Engineer: A tryptophan sits among charged side chains on the helical face of our target, a DUF6565 domain-containing protein from uncultured Bacteroides sp.

The target sequence is MTATKAEYLSHFHAFVEQVKRDHTQYTDSEWEWADKRYDAYTGREYDFYDGTYTKFEKEEIGRLKGAYTKLKIKKAAGDMKEGVKEALSTGKGFLKGLWE

The starting nanobody is QVQLVESGGGLVQSGDSLRLSCTASGRTFSISDAGWYRQAPGKRRELVADILLSGSTYYADSVKGRFTISRDNTKDTVYLQMNSLKPEDTAVYYCNAFFARVARLYWGKGTQVTVSS

Here is the predicted structure of the unmutated complex.
């Protein structure tokens, strides 16, 4: 059965809510799932209803994209912090070994 | 409480076909989006195929032309038809289903597919 535009918008909203709620528990595999699903919602699903969107609907889609982007920025910042922490820990061990 | 149950896995020869099924039980919400993932030993779980509310599908390059995802909403069931199986397809196959009404993603427990040469 073909979904309606209203159902697509509702599902995209529900998807973003699920990621907002659960992203701190995501492994790399869950992030891959989320990114693939986001790409589908903003690509092939969006394109399916192209030419039918009101201004209000486009604004809502923009809001959902912004919310997801914010989560991706937050993830990238966290990954960078963890990389720095590992680098500092490794460097401490290396220096300690030289000293001894 | 929703449970996803996979079936149809097993041991087959290279070149054989299998059909996996994934059925949702419990509360009777319609499946919105569904996908099949696989995980081989020592590897990350990877997306094999998905099917969205619109009926549009995605396939990983490694399975295009050989695998087909489909669903029967009257049975709350998602299928993966796997043709021309190769040893590289050996993995545990997991389904997932997203239920937008409750904004929840569920994963099945997985079914083993083993393809011998």
């Amino acid at each position: 059965m073909t979904a309606t535009k209203a159902e697509y918008l509702s599902h995209f909203h529900a998807f973003v809510e699920q990621v907002k709620r659960d992203h701190t528990q995501y492994t790399d595999s869950e992030w891959e799932w989320a990114d693939k699903r986001y790409d589908a919602y903003t690509g092939r699903e969006y394109d399916f209803y192209d030419g039918t969107y009101t201004k209000f609907e486009k604004e809502e889609i923009g809001r959902l994209k912004g919310a997801y982007t914010k989560l991706k920025i937050k993830k990238a910042a966290g990954d960078m912090k963890e990389g720095v922490k590992e680098a500092l820990s490794t460097g401490k061990g290396f220096l300690k070994g030289l000293w001894e | 409480q929703v449970q996803l149950v996979e079936s149809g896995g097993g041991l087959v020869q290279s070149g054989d076909s299998l059909r996996l099924s994934c059925t949702a039980s419990g509360r009777t919400f319609s499946i919105s989006d569904a996908g099949w993932y696989r995980q081989a030993p020592g590897k990350r779980r990877e997306l094999v195929a998905d099917i969205l509310l619109s009926g549009s599908t995605y396939y990983a390059d490694s399975v295009k032309g050989r695998f087909t995802i489909s669903r029967d909403n009257t049975k709350d069931t998602v299928y993966l038809q796997m043709n021309s199986l190769k040893p590289e397809d050996t993995a545990v196959y997991y389904c997932n289903a997203f239920f937008a009404r409750v904004a929840r993603l569920y994963w099945g427990k997985g079914t083993q597919v083993t393809v011998s040469s």

Analyst: That tryptophan is target W33, a helical turn from R37. Numbering is sequential along each chain, not an antibody scheme. Every structure, gain, loss and tie here is a computed estimate, with nothing measured. Each mutant is compared with the template, the best binder so far. Mutated residues are the binder's, and their partners are the target's.

Engineer: Take L52->Q/N96->Y. L52 in CDR2 lies against R37, R44 and E45, while N96 in CDR3 grazes W33 and R37. Is binding increased, decreased or unchanged?

Analyst: Sharply decreased, in the prediction. No reliable pose emerges, so contacts can't say which mutation is responsible.

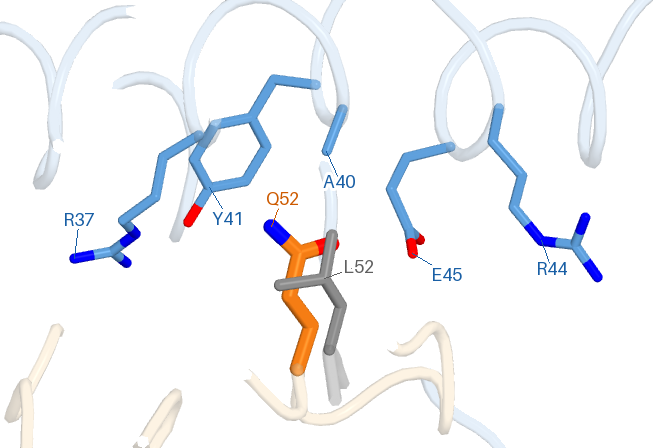
L52->Q near target R37, R44 and E45, with the old side chain gray, the new one orange and target residues blue. Dashes in these pictures mark polar contacts in a single prediction; the description keeps to bonds found in a majority of the models.

Engineer: In CDR2, S54 hydrogen-bonds to E45, and in CDR3, L105 rests on W33. Good or bad for binding: S54->P/L105->R?

Analyst: Predicted to be bad. P54 touches T2 and E45 without the hydrogen bond. R105 keeps W33 and bonds to Q18, but brings positive charge near R37. Either could be costly.

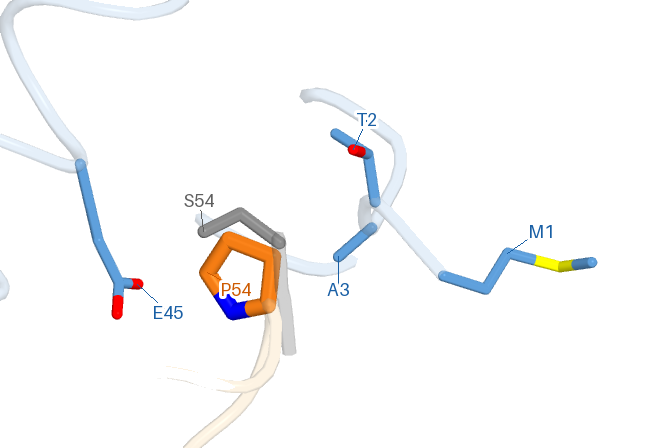
S54->P beside target T2 and E45.

Engineer: D33 in CDR1 contacts R37 and hydrogen-bonds to Y41. Does D33->N strengthen or weaken the complex?

Analyst: It weakens the modelled complex. N33 still meets R37 but loses the Y41 bond. The shapes are similar, so aspartate's negative charge probably matters beside that arginine.

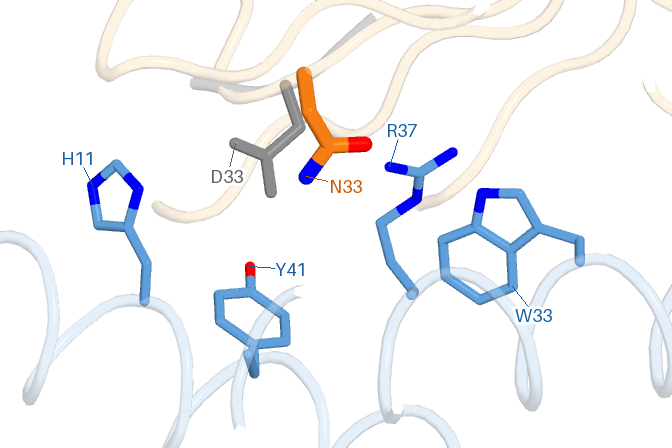
D33->N with target R37 and Y41.

Engineer: L53 in CDR2 sits against A3, E7 and H11. Your verdict on L53->Y: a help, a hindrance or neither?

Analyst: A predicted help, and this becomes the template. Y53 keeps A3 and H11, trades E7 for Y8, Y41 and E45, and hydrogen-bonds to E45. The ring probably fills more space between the helices while its hydroxyl supplies a polar partner.

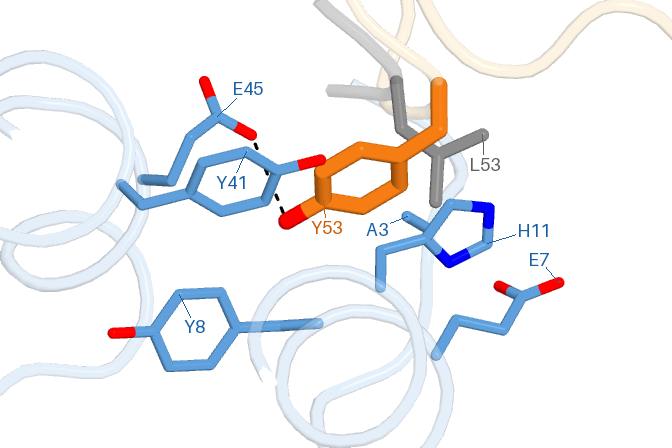
L53->Y among target A3, Y8, H11, Y41 and E45.

Engineer: D33 now has a salt bridge to R37 as well as its Y41 bond, and Y53 has the contacts you describe. How would you classify D33->F/Y53->R?

Analyst: Computed binding is greatly decreased, with no dependable pose. Removing both the acid and the tyrosine ring plausibly costs two anchors.

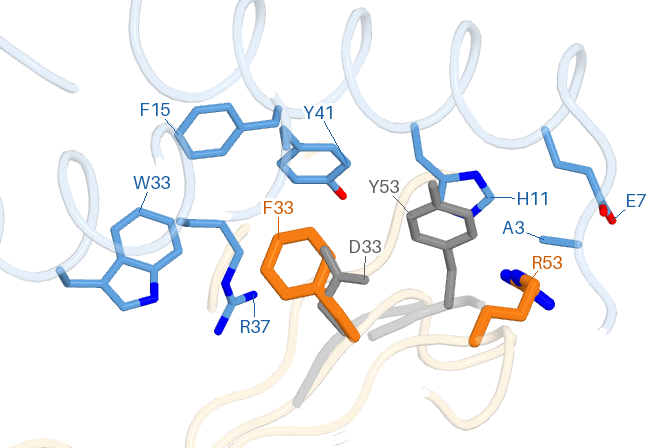
D33->F/Y53->R laid onto the template's pose, near target H11, R37 and Y41.

Engineer: T57 in CDR2 only brushes R44. Is T57->L good or bad?

Analyst: Neither, by the prediction, so T57 stays. Leucine also just brushes R44, suggesting this position contributes little.

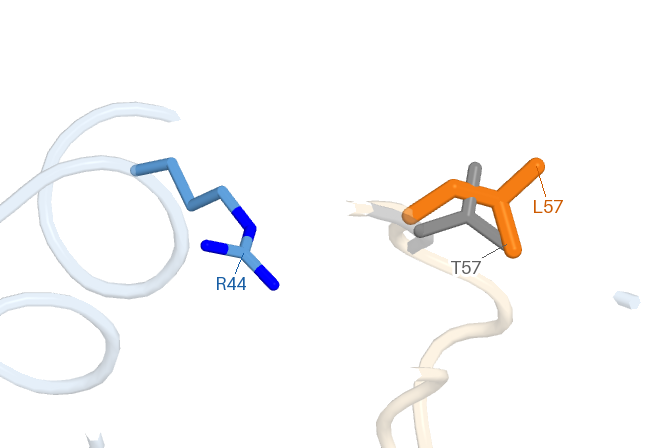
T57->L near target R44.

Engineer: Y53 and S54 both bond to E45, and S54 also touches M1 and pairs backbones with T2. Does Y53->S/S54->I make the complex stronger or weaker?

Analyst: Much weaker, as modelled. S53 bonds to H11 and the A3 backbone, while I54 lies on E45, F48 and Y49. Both E45 hydrogen bonds disappear, as does the one from binder S56. The new contacts apparently can't replace those and the ring.

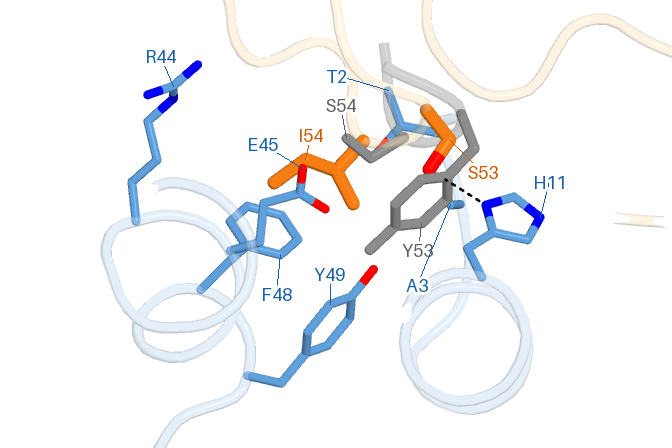
Y53->S/S54->I with target A3, H11, E45, F48 and Y49.

Engineer: A34 in CDR1 grazes R37. A103 in CDR3 touches A14, and its backbone bonds to R21. Help or hindrance: A34->W/A103->P?

Analyst: A help, computationally, and both enter the template. P103 keeps those contacts and adds Q18, while W34 still only grazes R37. The framework shifts too: binder Y37 gains target E32, and binder R45 bonds to target S29. Neither mutation can take the credit alone.

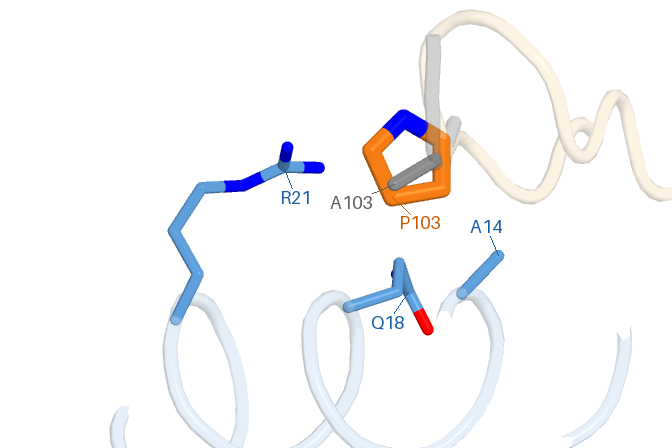
A103->P with target A14, Q18 and R21.

Engineer: S54 currently touches M1 and bonds to E45. What is the effect of S54->P by itself?

Analyst: A large predicted decrease. P54 touches only A3, binder Y53 loses Y8, and those two framework gains vanish. Proline has no hydrogen-bond donor and restricts the backbone, which probably unsettles the loop.

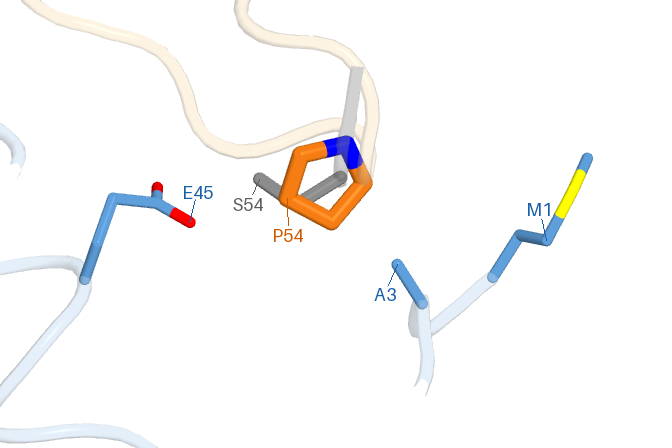
S54->P near target M1, A3 and E45.

Engineer: Y53 spans A3, E7, Y8, H11, Y41 and E45. F98 in CDR3 covers A14, F15, Q18 and W33. Good or bad: Y53->D/F98->E?

Analyst: Very bad, in the prediction, and the pose is uncertain. Two well-packed rings become acids, likely sacrificing nonpolar contact and putting negative charge near E7 and E45.

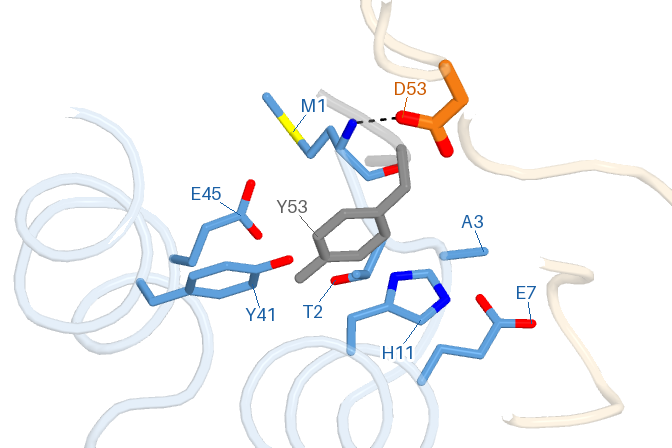
Y53->D near target E7, H11, Y41 and E45.

Engineer: L52 lies on R37, R44 and E45, next to Y53 and its E45 bond. Does L52->K/Y53->H strengthen or weaken things?

Analyst: It is expected to weaken the complex greatly, and no convincing pose results. Lysine may be repelled by the arginines, and histidine lacks tyrosine's reach.

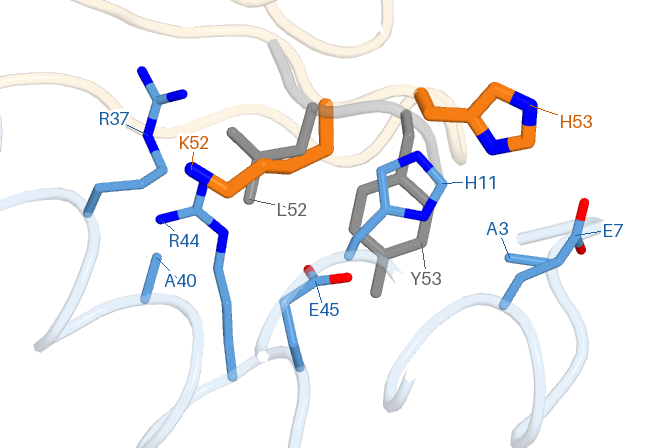
L52->K/Y53->H laid onto the template's pose, near target H11, R37, R44 and E45.

Engineer: D33 holds R37 and Y41, while Y58 in CDR2 hardly meets R44. Your verdict on D33->Y/Y58->I?

Analyst: A major predicted hindrance, without a trustworthy pose. Losing the acid fits the D33->N result, though Y58->I may contribute.

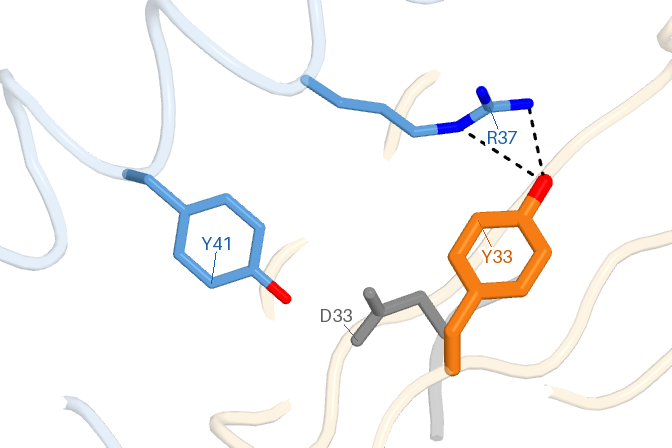
D33->Y beside target R37 and Y41.

Engineer: S32 in CDR1 bonds to H11, and L105 rests on W33. Is binding increased, decreased or unchanged with S32->K/L105->F?

Analyst: Strongly decreased, as computed. K32 touches H11 without the bond, and F105 spreads over E30, W33 and A34. Framework contacts with target D28 and E32 and the bond to S29 are lost, so the added bulk may displace the binder.

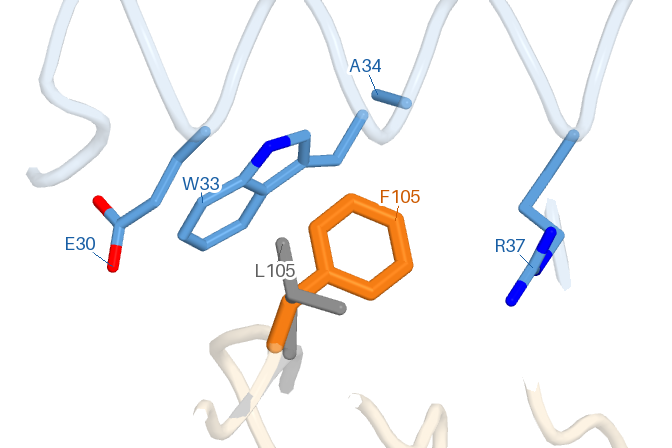
L105->F with target E30, W33 and A34, the old binder laid onto the new pose.

Engineer: S32 has that H11 bond, while P103 touches A14 and Q18 and bonds to R21. Is S32->P/P103->A good or bad?

Analyst: Predicted to be good, and this is the new template. P32 has no stable target contact. The restored A103 touches A14 and E17 and keeps the backbone bond to R21, while binder Y53 loses some packing. The contacts don't explain the gain, though proline might steady CDR1.

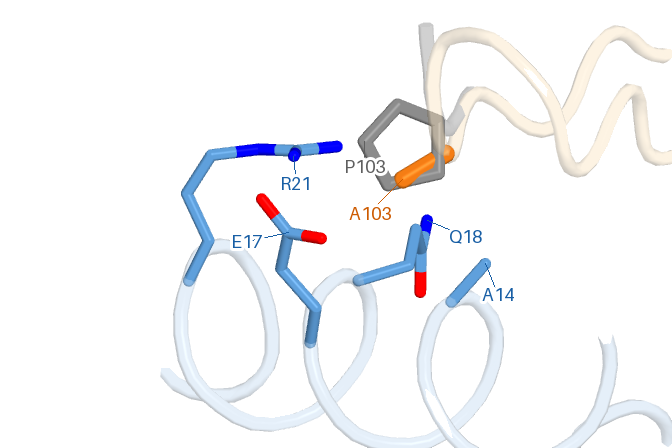
P103->A with target A14, E17, Q18 and R21.

Engineer: G35, at the end of CDR1, skims R37, and L52 lies on R37 and E45. Stronger or weaker with G35->D/L52->R?

Analyst: Far weaker in the model, despite new salt bridges from D35 to R37 and R52 to E45. R52 also sits near the positive R37 and R44, and binder D33 loses its packing on R37. Repulsion and crowding may outweigh the new pairs.

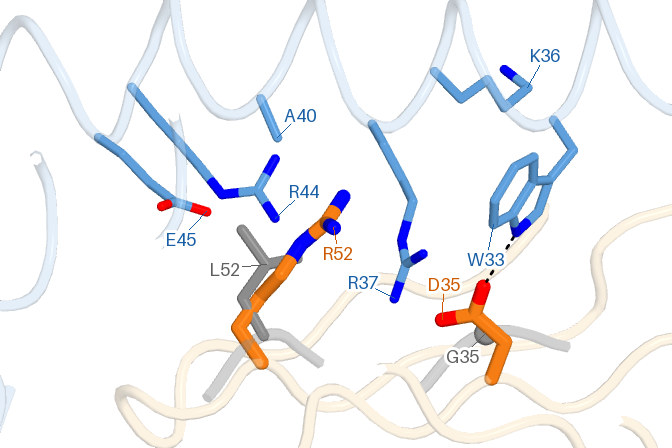
G35->D/L52->R among target R37, R44 and E45.

Engineer: S54 engages M1, T2 and E45, and Y58 grazes R44. Does S54->W/Y58->N help or hinder?

Analyst: It is predicted to hinder greatly. W54 touches A3 and still bonds to E45, but loses M1 and T2, and binder Y53 loses its E45 bond. N58 remains marginal. An E45 bond at 54 seems insufficient without serine's compact fit.

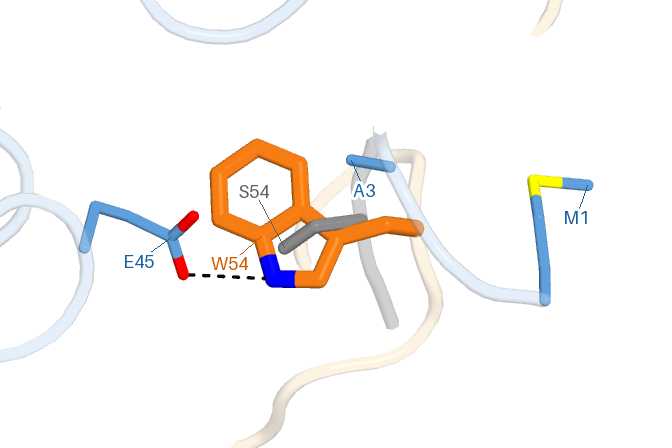
S54->W near target M1, A3 and E45.

Engineer: With those same starting contacts, how do you classify S54->P/Y58->V?

Analyst: Predicted binding is heavily decreased. V58 gains contact with R44, but P54 touches only A3, and binder Y53 again loses its E45 bond. That fits the earlier result for proline alone.

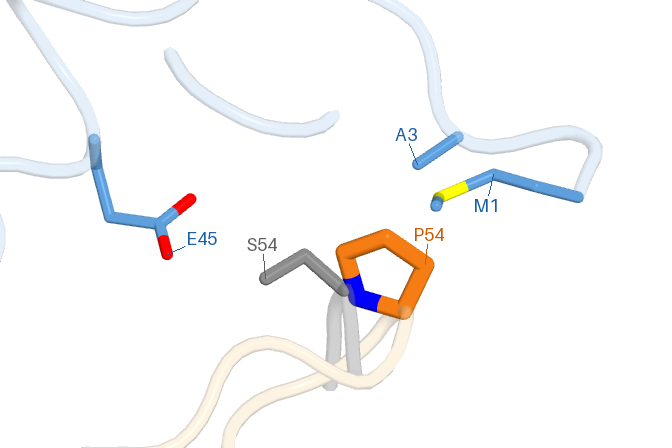
S54->P with target M1, A3 and E45.

Engineer: Which design is best overall?

Analyst: The one carrying S32->P/A34->W/L53->Y. It has a confidently modelled interface and is predicted to bind far better than the start.

Its sequence is QVQLVESGGGLVQSGDSLRLSCTASGRTFSIPDWGWYRQAPGKRRELVADILYSGSTYYADSVKGRFTISRDNTKDTVYLQMNSLKPEDTAVYYCNAFFARVARLYWGKGTQVTVSS

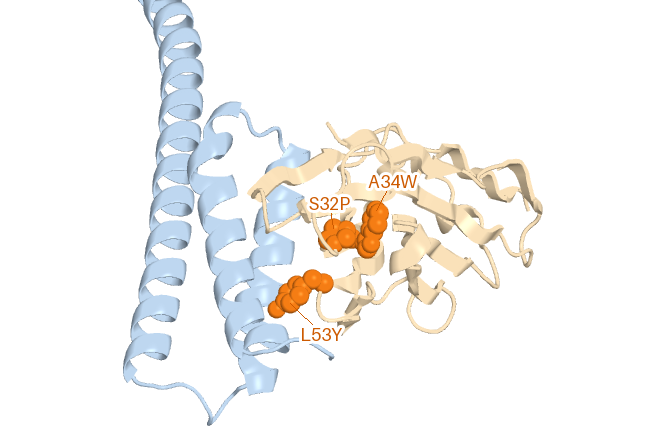
The final complex, with the target pale blue, the binder pale orange and side chains that differ from the start as orange spheres.

Engineer: What does this target want from a binder?

Analyst: The predictions favor acids facing its arginines: binder D33 pairs with R37 and bonds to Y41, and binder D50 pairs with R37 and R44. In CDR2 they favor leucine at 52, tyrosine at 53 against target A3, E7 and H11, and a small serine at 54, with binder Y53, S54 and S56 all bonding to target E45.

Binder F98 and L105 give nonpolar cover to target W33, with F98 also reaching A14 and F15, and the backbone of binder 103 holds target R21. Binder P32 and W34 come from favorable pairs, but their individual worth is unknown.

The predictions argue against removing the acid at binder 33 or putting proline at 54. Less certainly, since these come from paired mutations, they disfavor bulk at 54, replacing the rings at 53 and 98, and positive charge near target R37 and R44.